# A minibinder for a bacterial cysteine-rich small domain

The target was a bacterial cysteine-rich small domain-containing protein, or one domain of it: MNYKFNQNKNCEFFPCHKMENTENFNCLFCYCPLYMLGNECGGKYKYTAGGIKDCSDCILPHIKDVGYDHIQKKMMEVIEIVRNEHLKEIGEEDKIISLK

The starting design was a 94-residue minibinder: GRREEIEEALREFRRLFGLSDEQFEAVREDFREIRDSKYPSMASFIALALAAIPPEKRGNPEIVRRALRLMLRLKRLSRKGESFDAQMEFIRRQ

The two are predicted to dock like this:
Amino acid sequence: MNYKFNQNKNCEFFPCHKMENTENFNCLFCYCPLYMLGNECGGKYKYTAGGIKDCSDCILPHIKDVGYDHIQKKMMEVIEIVRNEHLKEIGEEDKIISLK
Amino acid sequence: GRREEIEEALREFRRLFGLSDEQFEAVREDFREIRDSKYPSMASFIALALAAIPPEKRGNPEIVRRALRLMLRLKRLSRKGESFDAQMEFIRRQ
């Protein structure tokens, strides 16, 4: 059993992005957790006129192993953003690790 | 046809949120840009649907459910399968 990989082959949209070898299509990050990083996600995106971040052509988070590793590394940035926002809110700014 | 079904779903989306002409046209444009992607993703259509929910309706689970169902329908209708595209090309040549 591999906690780093999951396929929902019963999903009517599978594979929801184009990939040559669908055996390597990872559904684990169906909603990419890096969406909130905007331009800093490291993936392929474009914005619509209305400001919707469109990741339709991004396969990065769905690539078995490579995509998981990328998400794992970038999640540190997501975690620090959330942690530091909370620390500011409760008046504990002296605990904030430098974001640089 | 498929085009007519897409337009019907978009009008239903407009009615669900009570969108003005200006707001509706903005949603239609965003939908077209997502649909014109090589492989339009469900996640992008979901983002469009959620962004279009007026703030006063965001706490209503029924409104959210109906909005997502409409976007699911729009995603299905926007699927660029070889058989559909080939059929439309064949029809145009007849």

The site combined strands and loops. Binder helix 2 lay against target T48, A49, G50 and D54. The binder loop that followed, with the start of helix 3, met target P15 to K18, Y31 and D54 to S56, while helix 4 covered target E12 and F13.

All structures and changes in binding described here were computed, not measured in the laboratory. Each variant was made from the best design so far, called the template, and compared with it.

## The flanks and middle of the site

What I34F did was sharply reduce predicted binding. In helix 2, binder I34 had rested against target D54, and with phenylalanine the complex could not be modelled reliably. The ring may have been too large for the space.

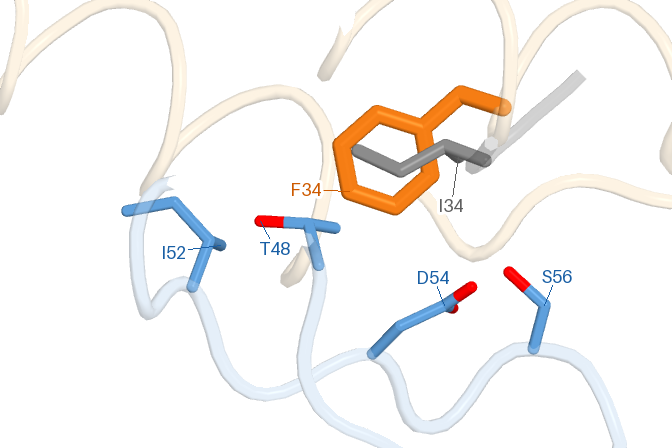
I34F is shown with the old side chain in gray, the new one in orange, and target T48, I52, D54 and S56 in blue. Only one of the repeated predictions is pictured each time, with dashes for its possible hydrogen bonds; the discussion ignores those that don't recur across predictions.

R79K, compared with the template, was predicted to leave affinity about the same. Binder R79, in the loop after helix 4, only grazed target E12 and F13, so there was probably little to lose. Lysine made no lasting contact, although binder L48 gained packing against target I52. The edit was not kept.

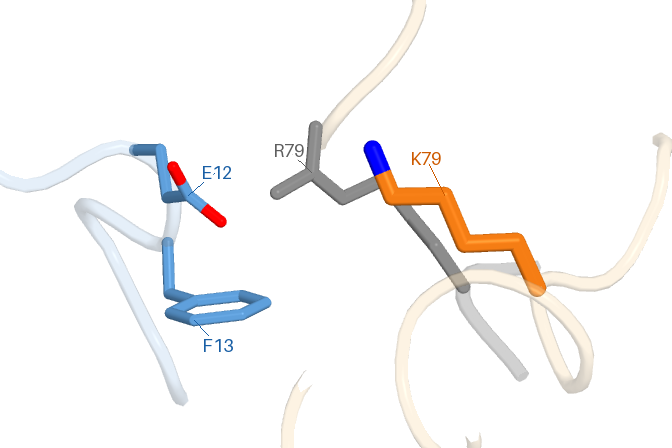
R79K is shown beside target E12 and F13.

With Y39L, the binder was expected to bind less tightly. This loop tyrosine had spread across target P15, C16, H17 and K18 and hydrogen-bonded to the P15 backbone. Leucine reached only C16 and H17, suggesting that the broad ring, its hydroxyl or both mattered.

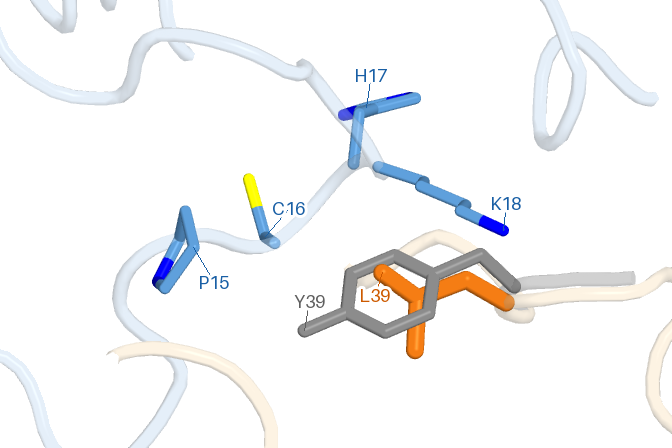
Y39L is shown against target P15, C16, H17 and K18.

For D30H, predicted binding deteriorated greatly. Binder D30, in helix 2, had packed against target T48 and formed hydrogen bonds to it and to the G50 backbone. Histidine yielded no dependable binding arrangement, perhaps because its ring could not reproduce the geometry of a compact carboxylate.

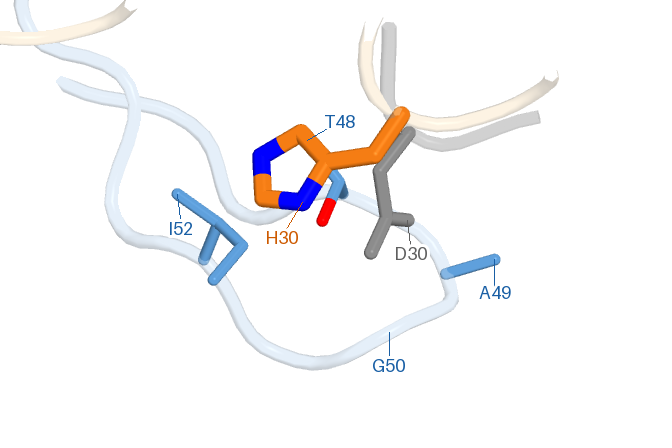
The D30H variant is laid onto the earlier design's pose, with target T48, A49, G50 and I52.

## The central loop and helix 3

Introducing P40H and A47V together brought a decline in predicted binding. Binder loop position 40 traded a faint contact with target S56 for one with C16, while position 47 in helix 3 still only brushed target Y35 and I52. The loop backbone gained hydrogen bonds to target D57, but binder S41 and S44 lost theirs to target S56 and C55, respectively. Neither edit could be blamed alone.

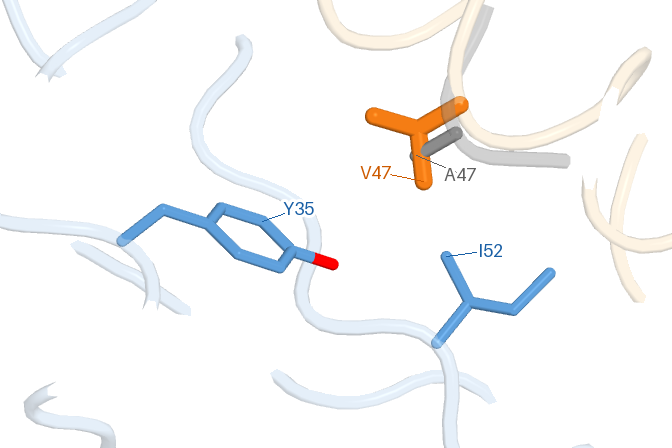
A47V is shown near target Y35 and I52.

The effect of P40V on its own was to reduce predicted binding. Valine, which unlike proline has a backbone NH, formed a main-chain hydrogen bond with target C16. Despite this and other new contacts, binder S37 and S44 both lost their hydrogen bonds to target D54. Proline may have served mainly to shape the loop.

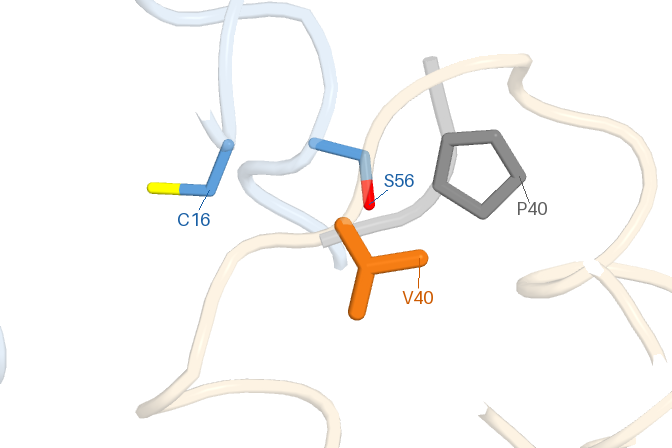
P40V is shown with target C16 and S56.

P40I with R79E was predicted to lower affinity far below the template's. Both original loop residues had made only glancing contacts, yet the variant could not be placed on the target with confidence. Losing the proline and putting a negative charge near target E12 were both plausible causes.

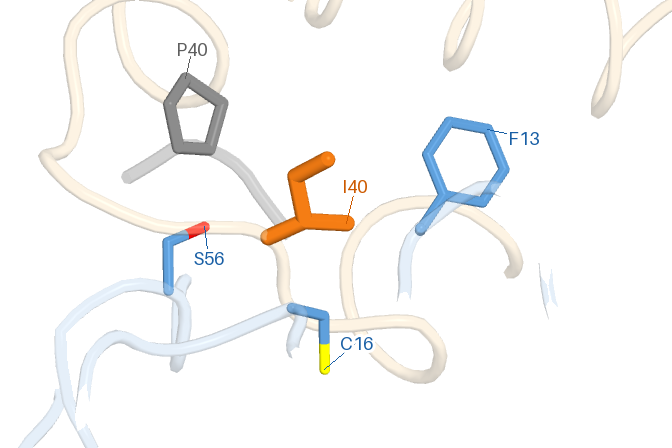
P40I is shown with target F13, C16 and S56.

With M42P, the binder was expected to bind more tightly. Methionine at the start of helix 3 had packed against target F13; proline kept that contact and added target C16. Proline is well tolerated in a helix's first turn, and its compact ring probably fitted this nonpolar patch while stiffening the backbone. This variant became the template.

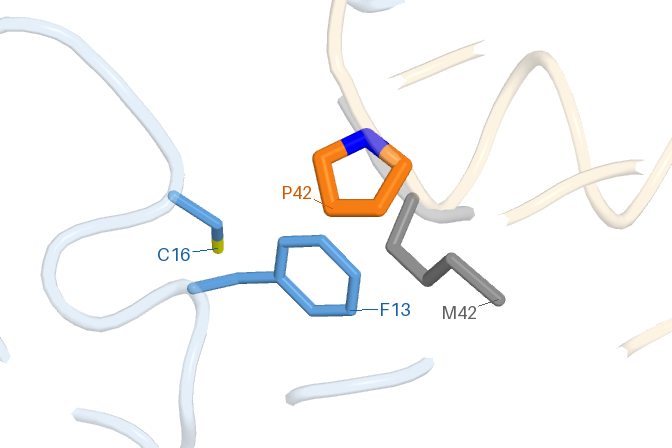
M42P is shown against target F13 and C16.

For P42E with A51F, predicted binding fell steeply, and no reliable complex emerged. The first edit replaced the ring lying against target F13 and C16 with a charge. The second added bulk in helix 3, where alanine had just reached target I52. Either could have disrupted the fit.

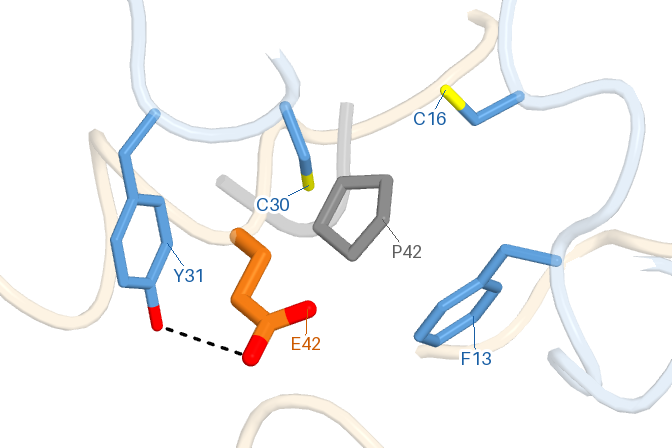
P42E is shown among target F13, C16, C30 and Y31.

Introducing A43Q and K75A gave an improvement in predicted binding. Binder A43 in helix 3 had no stable contact, whereas glutamine was long enough to hydrogen-bond to the target C30 backbone and pack against Y31. In helix 4, alanine still met target F13, as lysine had. Binder S41 also gained a hydrogen bond to target S56, and binder R79 engaged target F13 and the E12 backbone. The credit could not be divided, and both edits entered the template.

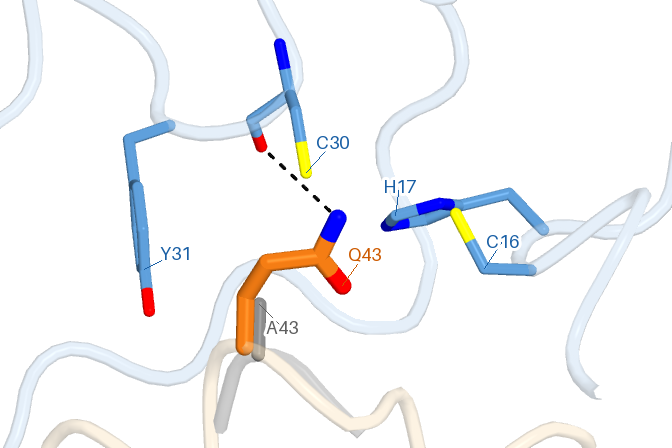
A43Q is shown with target C16, H17, C30 and Y31.

## The periphery and the loop beside target S56

E82R essentially left predicted binding as it was. Neither side chain at this helix 5 position held a contact with the target, which probably explained why reversing the charge mattered so little. Binder R79 lost its hydrogen bond to the target E12 backbone at no evident cost. The template stayed unchanged.

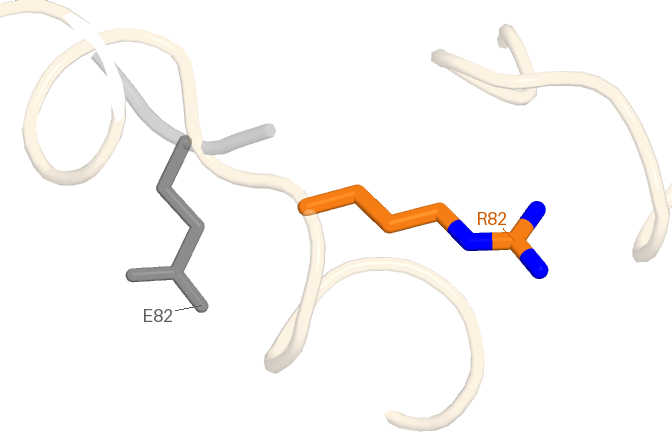
E82R is shown with the old binder laid onto the new pose and no target residue near enough to draw.

P40S, compared with the template, was predicted to reduce affinity. Serine skimmed target F13 and C16 instead of S56, and neighbouring binder S41 lost its packing against target H17 and its hydrogen bonding to S56. A small polar replacement thus fared like the branched valine, supporting a structural role for the proline.

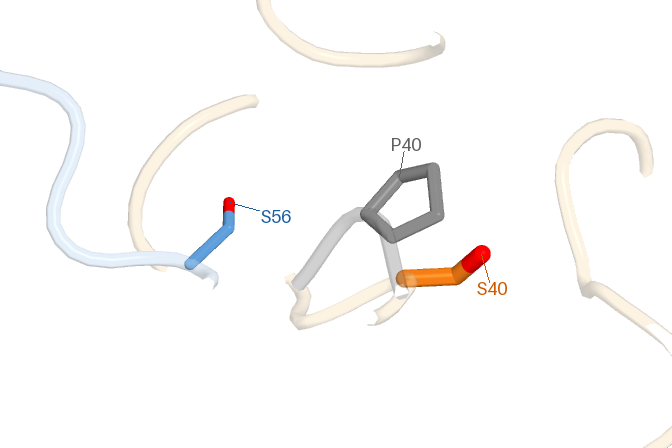
P40S is shown beside target S56.

## Along the target's strands

With D30Y and L72P, the binder was expected to bind far less tightly, and its position on the target became uncertain. Tyrosine removed the carboxylate that had bonded to target T48 and G50. Proline replaced a leucine resting on target F13 and may also have distorted helix 4. The two effects were not separated.

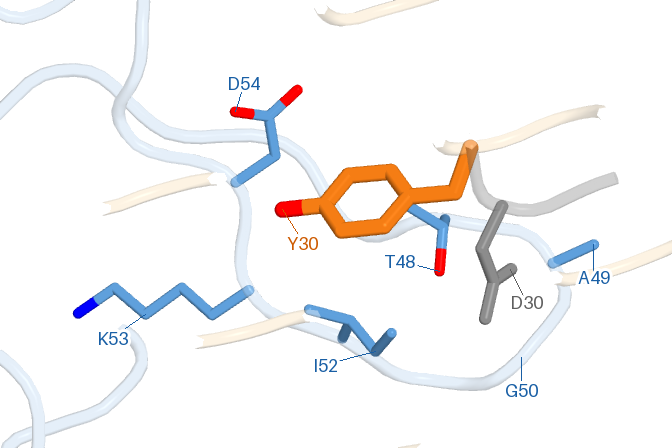
D30Y is shown with target T48, A49, G50, I52, K53 and D54.

For D30T, predicted binding deteriorated versus the template. Threonine packed against target T48 and I52 but made neither of aspartate's hydrogen bonds, and binder I34, S44 and L48 each lost some packing. As with histidine, the result suggested that this spot favored aspartate's particular hydrogen-bonding geometry.

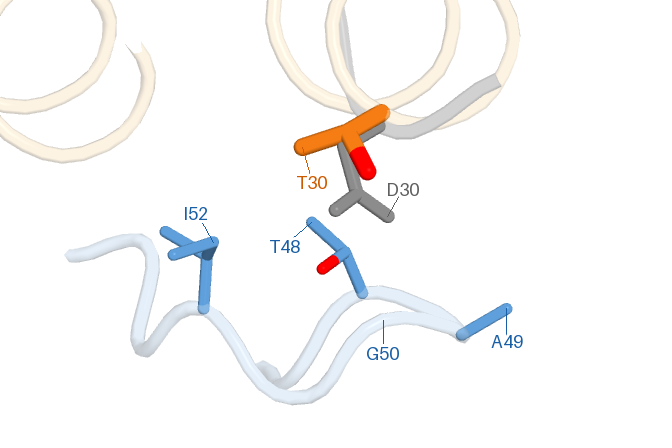
D30T is shown with target T48, A49, G50 and I52.

Introducing L48A led to a decline in predicted binding. Alanine in helix 3 still touched target I52, as leucine had, but binder I34 lost its packing against target T48 and D54, amid other gains and losses. The larger leucine may have filled the space beside target I52 and helped seat helix 2.

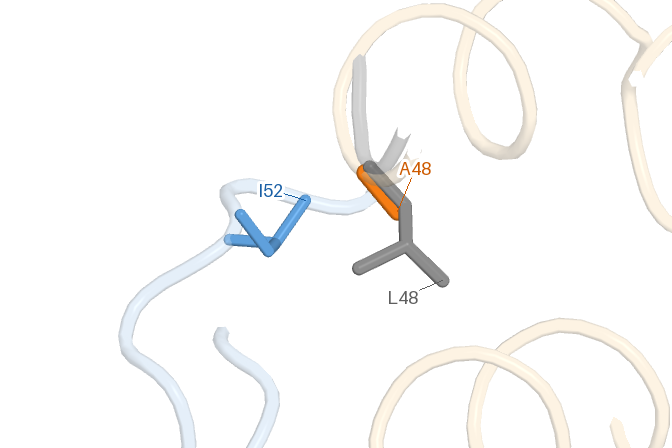
L48A is shown against target I52.

What I34L and R79P did together was greatly weaken predicted binding. Leucine preserved the packing against target T48 and D54 that isoleucine made in this template. Proline gave up arginine's contacts with target F13 and the E12 backbone. Binder S37 and S41 also lost hydrogen bonds to target K46 and S56, respectively, and new contacts from binder Q43 apparently did not compensate. Either edit might have been responsible.

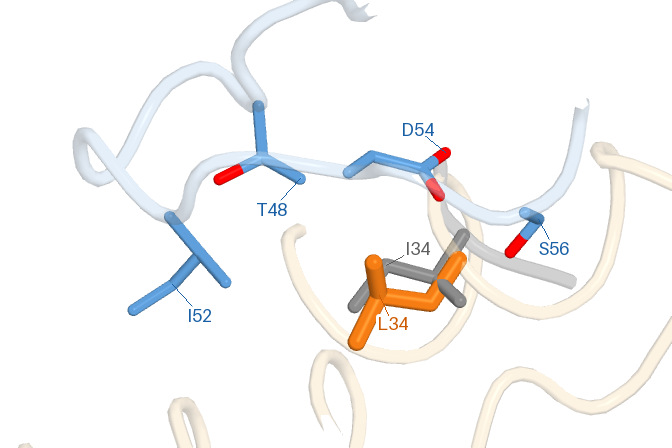
I34L is shown with target T48, I52, D54 and S56.

## Around target D54 and D57

E29I with S44E was predicted to reduce affinity severely. Binder position 29, in helix 2, remained at the fringe of target A49. Binder S44 had hydrogen-bonded to target D54, whereas glutamate, although it bonded to the target C55 and S56 backbone, brought a negative charge close to that aspartate. Binder I34 and S41 lost contacts too. Repulsion and crowding were likely causes, but S44E was not tested alone.

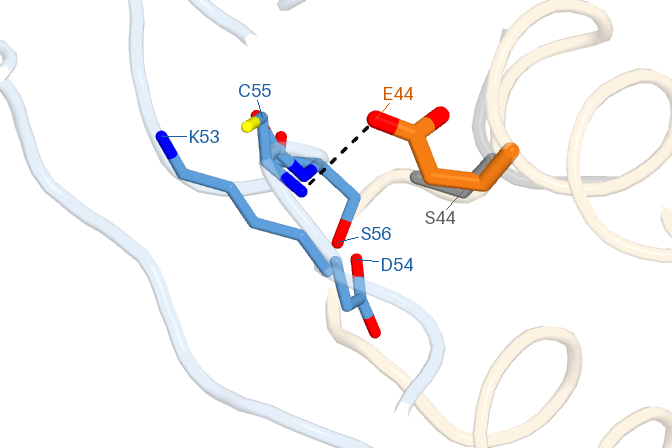
S44E is shown with target K53, D54, C55 and S56.

With K38P, the binder was expected to bind more tightly. Both lysine and proline at this loop position only grazed target D57, so direct contact did not explain the gain. Binder Y39, however, recovered its hydrogen bond to the target P15 backbone, present at the start but absent from the template. Proline may have steadied the loop in a suitable shape. The edit was kept.

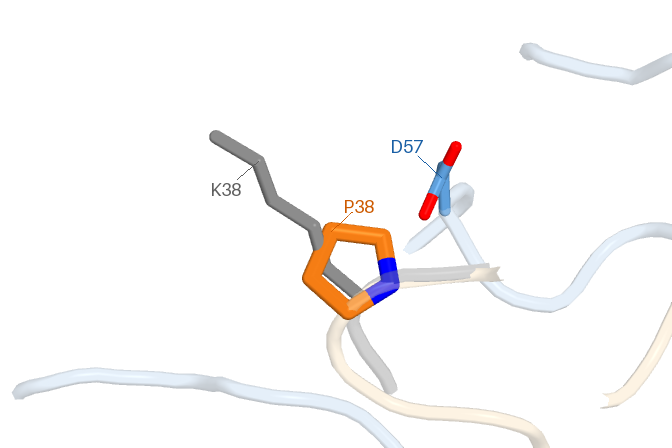
K38P is shown near target D57.

## The assembled interface

The best design carried K38P, M42P, A43Q and K75A. It was predicted to bind far better than the starting design, and its interface was modelled with confidence.

Its sequence was: GRREEIEEALREFRRLFGLSDEQFEAVREDFREIRDSPYPSPQSFIALALAAIPPEKRGNPEIVRRALRLMLRLARLSRKGESFDAQMEFIRRQ

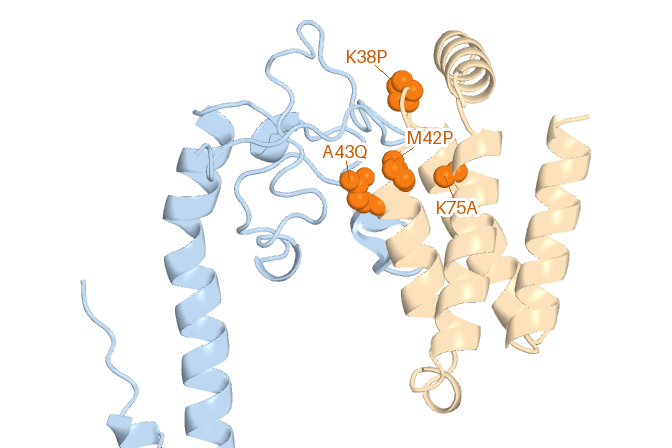
The whole final complex is shown with the target in pale blue, the binder in pale orange, and side chains that differ from the start as orange spheres.

Along the target's strands, the predictions favored aspartate at binder position 30 to hydrogen-bond with target T48 and G50, backed by aliphatic packing from binder I34 and L48. At the centre, they favored tyrosine at 39 to cover target P15 to K18, with small serines at 37, 41 and 44 bonding to target D54 and S56. Prolines were preferred at binder positions 38, 40 and 42, the first two probably for loop shape and the last also for packing against target F13 and C16. Glutamine at 43, reaching target C30 and Y31, was favored jointly with alanine at 75. Binder L72 and R76 covered target F13, and R76 formed a salt bridge with target E12, though neither was varied alone.

The predictions argued against rings at binder positions 30 and 34, smaller side chains at 39 and 48, and replacing P40. On the weaker evidence of paired edits, they also discouraged acidic side chains near target D54 or E12 and proline at binder positions 72 or 79.